Side-chain swaps in a minibinder against a DUF2383 protein

The starting design was a 93-residue helical minibinder that lay with its third helix across the target, a DUF2383 domain-containing protein from Planctomycetota, while its second helix met a target loop.

Target sequence: MKPSESLGRLFCVVGESLLLYLGDSSLWSHPGNEKLKESLSDLVAVNRSLLSRIASAMATSEGTPQVLEYPIRFTATHDLDVEFLSGVVASDFRARSETCSELLRLCHADDQSDALVSSLLQEVRDSTLEYAVQLEQLRRGIHPLSAAE

Starting design: SKEELEEIKKKFEELAEEVIEEAEKIIEELEKEGGKYEEAIEKFKKLIETIKEVKEIVKKSKSYREAYAYYEWLKANKWNLEVFIAAYKKIKQ

The two are predicted to dock like this:
């Protein structure tokens, strides 16, 4: 896989995420779960910065920007509580980490590795997994009885 | 309330017109690039058609929560459109 193609895939994975769809506006309109909201808002900011970094990397690697799309089904998420949504976001982070691993494998298999792109994919793979773990731990701390089972 | 429902419908209509206009402008710019952005043009045309379909749903809606959800969806897609425009301008420089 060409480095520019892997960047395009990563741009869509980050930009089309439920986390960035919800942003910081709809999450703050609901009472309760303030620690979860604060953590999710911090992650929105981090992921918006990441999206900008990916776009900059695309500019230097002859990539073309991708059109980000939010499916209409995301409108159903506005009725869901933040605790449920945070679980979906954590699962999405784990899936993104796996996507980064696969993109790295595909670039190496085709002898298409680029140092800058590979470094970014490795960073995102590792940091995204860390976000998932941290969010999962925070969810357990908010509802100890659910976590203890 | 009925007042809140009519207010959100008005906000949706105004934002929808703004987003459609902005999308049409970027399509015009991309069409000058000799087919390089054909997939992006197709996606923006699809977005415009989806917004028009959602306009009819919102217009007929009797639920504030439904209309509000579509308004939030439209705001999110406006942000996505602006992200694309910013990335496109970076690459053109």
């Amino acid at each position: 896989m060409k480095p520019s193609e892997s960047l395009g895939r990563l741009f869509c994975v980050v930009g089309e995420s439920l986390l960035l769809y919800l942003g910081d506006s709809s999450l703050w309109s609901h009472p309760g779960n303030e620690k979860l909201k604060e953590s999710l808002s911090d992650l929105v900011a981090v992921n918006r910065s990441l999206l900008s970094r990916i776009a900059s990397a695309m500019a230097t690697s002859e990539g073309t920007p991708q059109v980000l799309e939010y499916p209409i089904r995301f409108t159903a998420t506005h009725d869901l509580d933040v605790e449920f949504l945070s679980g979906v976001v954590a699962s999405d982070f784990r899936a993104r980490s796996e996507t980064c691993s696969e993109l790295l494998r595909l670039c190496h298999a085709d002898d298409q590795s680029d140092a800058l792109v590979s470094s970014l994919l490795q960073e995102v793979r590792d940091s995204t997994l860390e976000y998932a773990v941290q969010l999962e731990q925070l969810r357990r701390g908010i509802h100890p009885l659910s976590a203890a089972e | 309330s009925k007042e809140e429902l009519e207010e959100i419908k008005k906000k949706f209509e105004e934002l929808a017109e703004e987003v459609i206009e902005e999308a049409e402008k970027i399509i015009e710019e991309l069409e000058k690039e000799g087919g390089k952005y054909e997939e992006a043009i197709e996606k923006f045309k699809k977005l415009i058609e989806t917004i028009k379909e959602v306009k009819e749903i919102v217009k007929k809606s009797k639920s504030y929560r439904e209309a509000y959800a579509y308004y939030e969806w439209l705001k999110a897609n406006k942000w996505n459109l602006e992200v694309f425009i910013a990335a496109y301008k970076k690459i053109k420089q």

The binder's W73 and A76 sat against the target's Y21, its W79 against L20, R48 and L51, and its N80 and F84 along the loop from P65 to Y70. All structures and binding effects described here were computed, and none was measured. Each candidate was built on the incumbent, the best design up to that point, and compared with it.

The first candidate carried A40F and K43H in helix 2, where A40 had grazed the target's V67 and K43 had lain against V67 and E69. Predicted affinity was much lower. H43 kept the lysine's partners and F40 met the target's T64 and V67, but the pose shifted and binder Y37 left the loop, suggesting too little room for the rings.

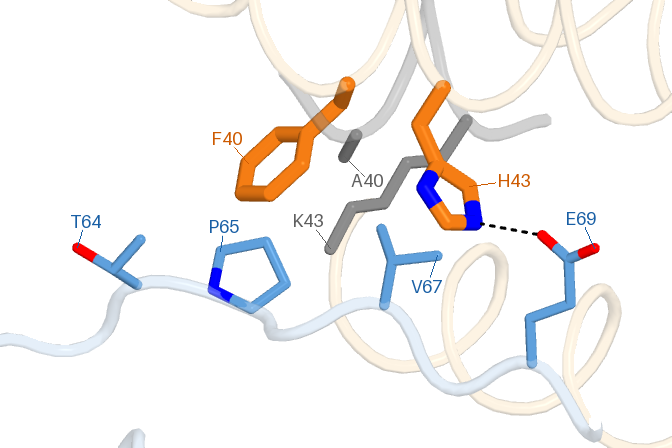
A40F and K43H near target T64, P65, V67 and E69, with old side chains gray, new ones orange and target residues blue. In every panel, a dashed line is a polar contact in that particular model; the text goes by what most predictions agree on, which may be fewer bonds.

The same two residues beside the target's V67 were next changed by A40P and K43R. Computed binding fell sharply, although P40 touched V67 and R43 formed salt bridges with the target's E16 and E69. Proline lacks the backbone hydrogen that a helix needs, which may have outweighed those gains.

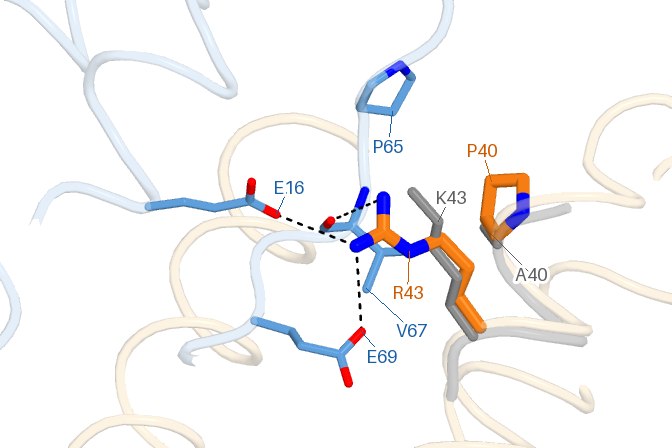
A40P and K43R beside target E16, P65, V67 and E69.

In helix 3, N80L replaced an asparagine hydrogen-bonded to the target's L68 backbone and Y70, and F84Y altered a ring resting on P65, Q66 and V67. This candidate was predicted to bind more tightly and became the incumbent. Y84 kept the same partners, L80 lay against the target's L68, E69 and Y70, and binder N77 gained a hydrogen bond to that tyrosine's backbone. Leucine plausibly suited these largely hydrophobic neighbors better than an amide did.

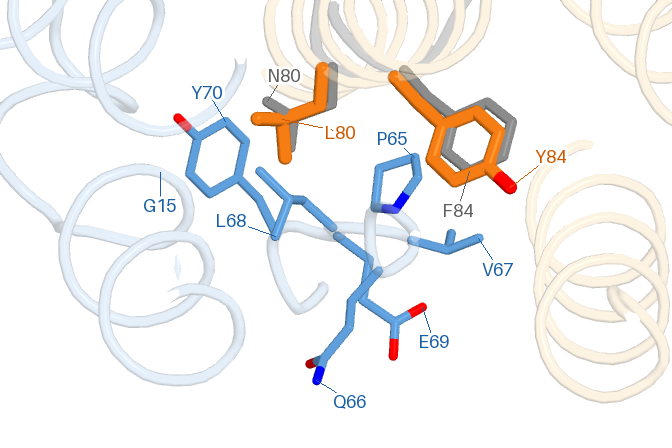
N80L and F84Y along target P65 to Y70, with G15 also drawn.

Y70D removed a binder ring from the target's I72 and T75, while K90R replaced a lysine hydrogen-bonded to S52 and S56. Predicted affinity hardly moved. R90 preserved those bonds and reached the target's A55, whereas D70 made only glancing contact, so the ring may have been dispensable.

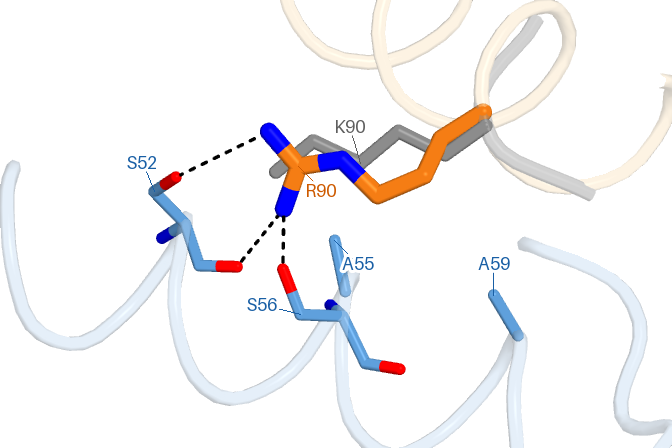
K90R near target S52, A55, S56 and A59.

Another candidate combined E72L, at a glutamate touching the target's H78 and hydrogen-bonded to S26, with I91L, at an isoleucine covering A59, T64 and P65. Computed binding stayed level. L72 retained only H78 and L91 sat more loosely, which suggested that the lost contacts mattered little.

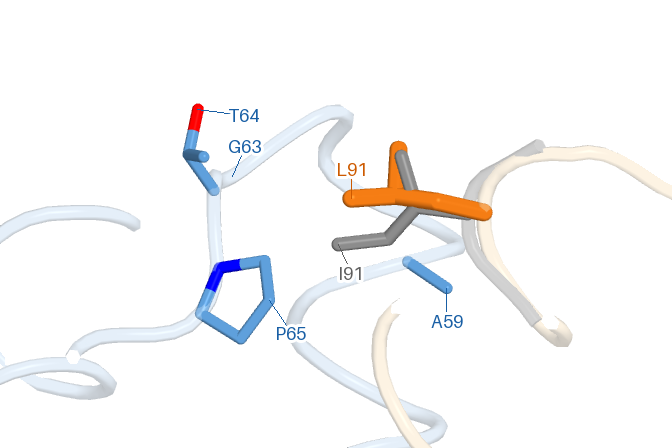
I91L beside target A59, G63, T64 and P65.

T50M lengthened a helix 2 residue that brushed the target's I72, and A87F enlarged an alanine resting on P65. Together they were expected to hurt. M50 reached the target's E69 and I72, and F87 added A55, A59 and T64, but binder Y68 and K90 each lost a hydrogen bond. The added bulk may have unsettled neighboring contacts.

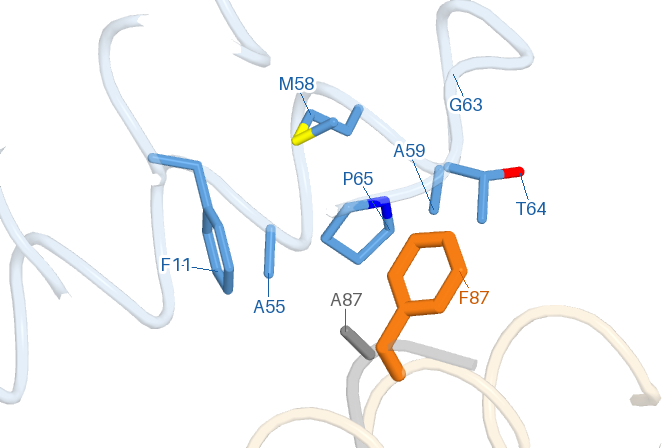
A87F among target F11, A55, M58, A59, G63, T64 and P65.

E72R reversed the charge beside the target's S26 and H78, while Y84N took the ring off P65 to V67. Predicted affinity was essentially unchanged. R72 hydrogen-bonded to the target's S25 and N84 to its L68 backbone, and binder Y88 moved onto P65 and V67, perhaps standing in for the missing ring.

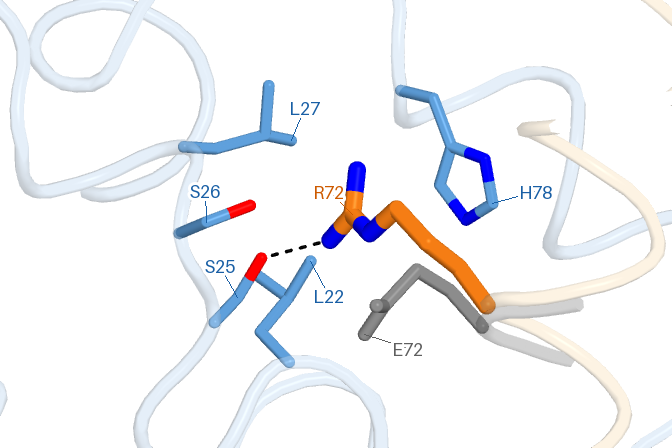
E72R near target L22, S25, S26, L27 and H78.

A40S added a hydroxyl to the alanine skimming the target's V67, and R65E altered the binder's salt-bridge partner for D79. The pair was expected neither to help nor to hurt. S40 remained in light contact and E65 found no stable partner, so the bridge apparently contributed little.

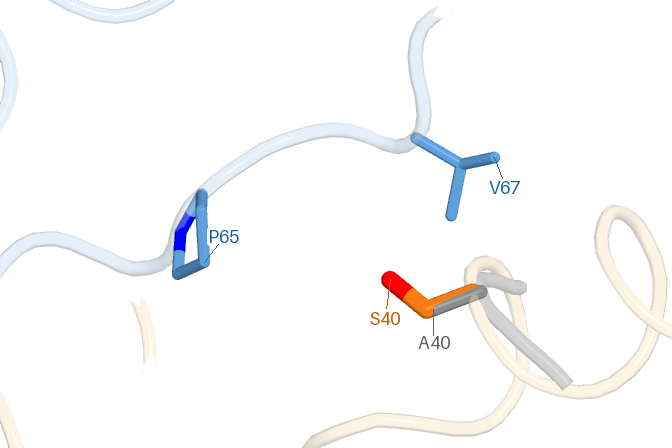
A40S beside target P65 and V67.

A76V enlarged the alanine against the target's Y21 and Y70, and L80I reshaped the leucine on L68 to Y70. This candidate was expected to be a far weaker binder. V76 touched the same tyrosines, but I80 lost the target's E69 and binder N77 came away from its Y70. Branching close to the backbone may have crowded this spot, and it also suits helices poorly.

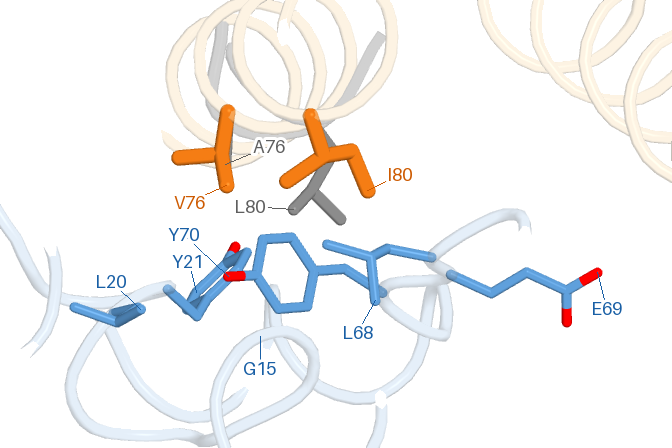
A76V and L80I among target G15, L20, Y21, L68, E69 and Y70.

E72R, again replacing the glutamate by the target's S26 and H78, was then paired with A40V at the alanine near V67. Computed binding went down. V40 pressed on V67, R72 kept only H78, and binder A69 and Y70 lost the target's T75. Since E72R had appeared in a neutral pair, valine was the likelier cause.

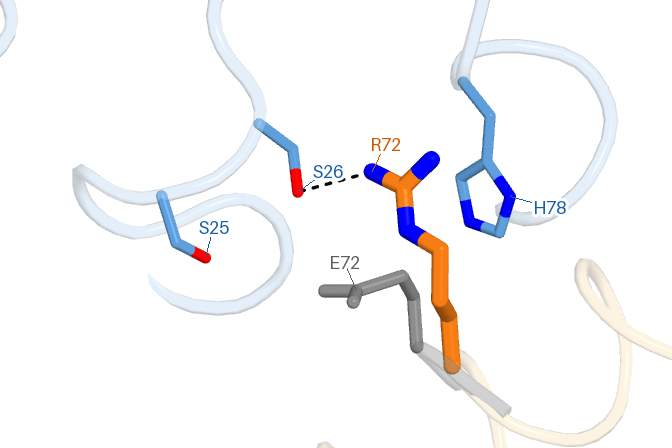
E72R near target S25, S26 and H78.

E72H put a ring in place of that same glutamate, and A87L extended the alanine on the target's P65. Predicted affinity was higher, and this candidate became the incumbent. H72 hydrogen-bonded to the target's Y21 backbone and nestled against Y21, S25 and H78, while L87 spanned F11, A55, M58, A59 and P65. Either the polar ring's fit or the covering of a hydrophobic patch could have accounted for the gain.

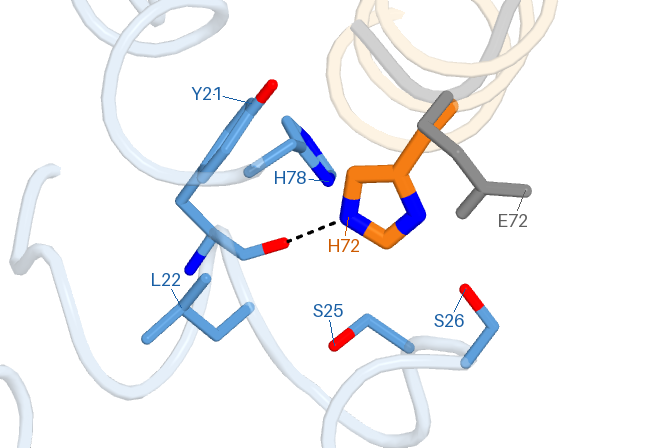
E72H among target Y21, L22, S25, S26 and H78.

K43R changed the lysine on the target's V67, and A76P the alanine against Y21 and Y70. The design was predicted to bind more weakly. R43 formed a salt bridge with the target's E69, but binder H72 lost its backbone hydrogen bond, possibly because proline distorted helix 3.

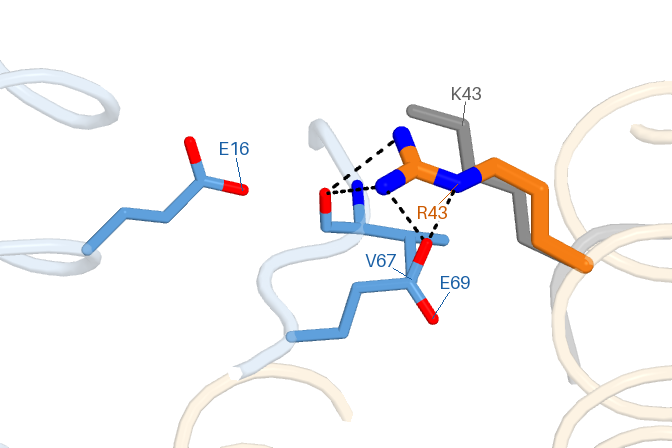
K43R beside target E16, V67 and E69.

N77S shortened the asparagine bonded to the target's Y70 backbone, and L87D put a charge in place of the leucine on the F11 patch. Computed binding was about the same. S77 scarcely reached the tyrosine and D87 kept only P65, though binder K43 gained a salt bridge with E69. The contacts did not readily explain this tolerance, which cast doubt on the importance of L87.

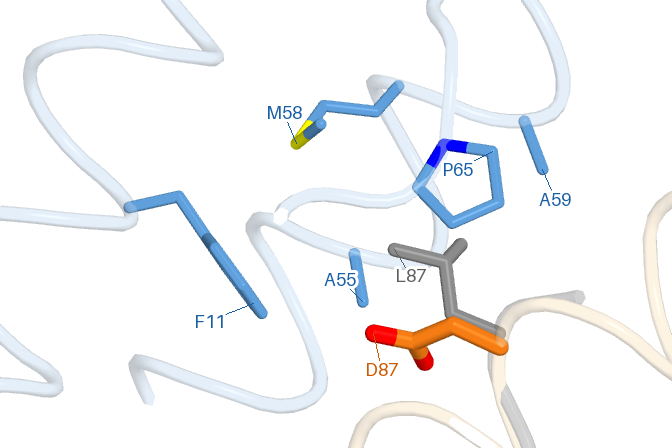
L87D near target F11, A55, M58, A59 and P65.

W73I replaced a tryptophan that covered the target's Y21, I72 and T75 and hydrogen-bonded to its Y70 backbone, while K90N shortened the lysine bonded to S56. Predicted affinity was lower. I73 kept the same neighbors and N90 merely brushed the target's A59. Both hydrogen bonds were gone, and their loss or that of the broad ring may have been responsible.

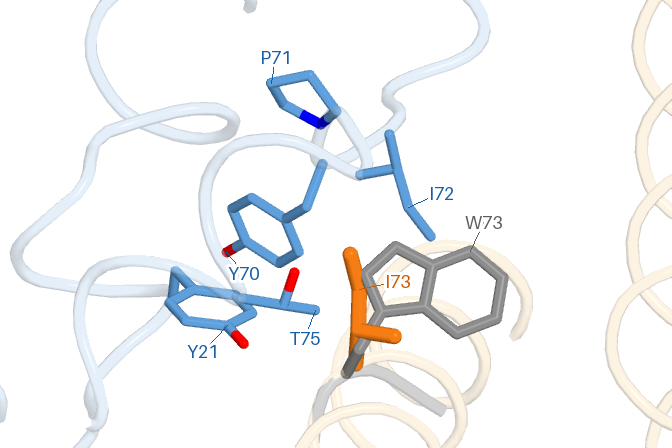
W73I among target Y21, Y70, P71, I72 and T75.

T50Q changed a threonine with no stable target contact, and Y84F removed the hydroxyl from the ring on the target's P65 to V67. Computed binding held steady. Q50 just reached the target's I72 and F84 kept the tyrosine's partners, suggesting that the earlier gain owed more to N80L than to F84Y.

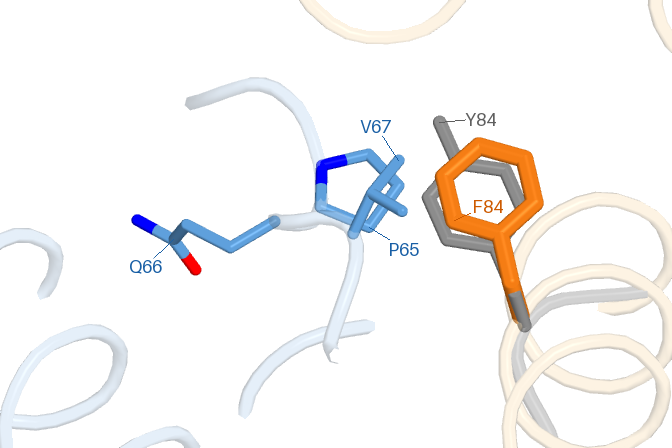
Y84F against target P65, Q66 and V67.

A76T and L80R brought polar groups to the alanine by the target's Y21 and Y70 and the leucine on L68 to Y70. Predicted affinity dropped steeply. T76 kept its neighbors and R80 hydrogen-bonded to the target's L68 backbone, but binder N77 lost its own hydrogen bond. Crowding or a partly buried charge could have been the cause.

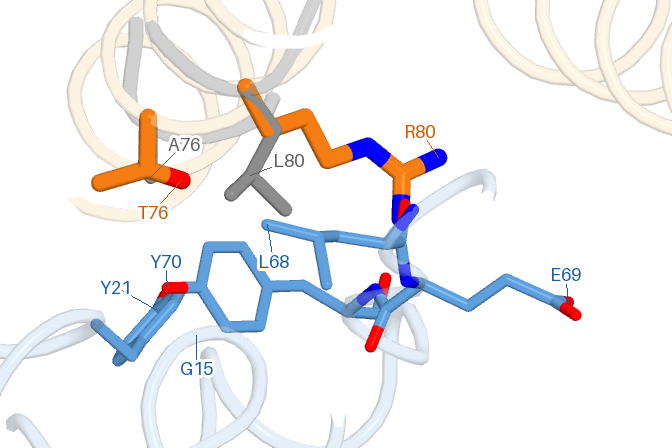
A76T and L80R among target G15, Y21, L68, E69 and Y70.

H72N replaced the histidine bonded to the target's Y21 backbone, and L80M the leucine on L68 to Y70. The candidate was expected to be a weaker binder. N72 lost Y21, M80 exchanged the target's E69 for V67, and binder N77 again let go of the target's Y70. Side-chain shape therefore seemed to matter, although the two swaps could not be separated.

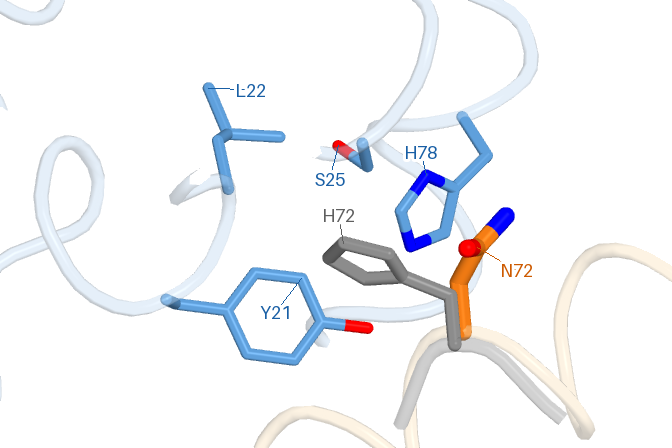
H72N near target Y21, L22, S25 and H78.

The best design overall carried E72H, N80L, F84Y and A87L, and was predicted to bind much more tightly than the starting design, with a confidently modelled interface.

Final design: SKEELEEIKKKFEELAEEVIEEAEKIIEELEKEGGKYEEAIEKFKKLIETIKEVKEIVKKSKSYREAYAYYHWLKANKWLLEVYIALYKKIKQ

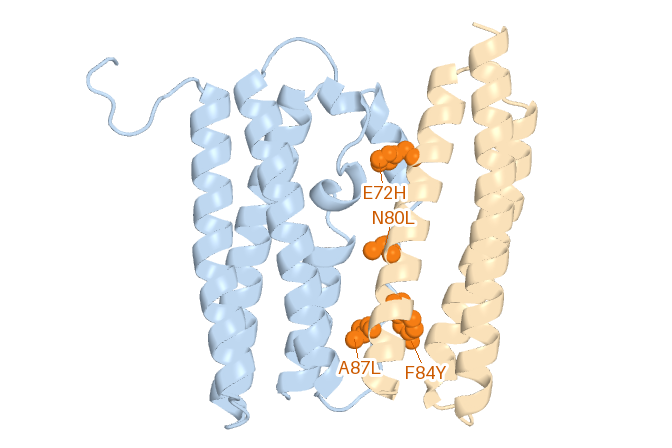
The final complex, with the target pale blue, the binder pale orange and side chains differing from the start as orange spheres.

The predictions favor a binder whose third helix fits closely around the target's Y21 and L68 to Y70. With all swaps made in pairs, preferences at single positions remain inferences: tryptophan at binder position 73, alanine at 76, leucine at 80 and probably histidine at 72. W79 held its place on the target's L20 and R48 but was never varied. Leucine at 87 covers the target's F11 patch, though aspartate was tolerated there, and a hydrogen-bond donor at 90 may help beside S56. Binder positions 65, 70, 77, 84 and 91 appear more forgiving. The predictions argue against bulk at 40 or 76, proline within the helices and replacing L80, and they give no reason to expect tighter binding from added contacts or salt bridges alone.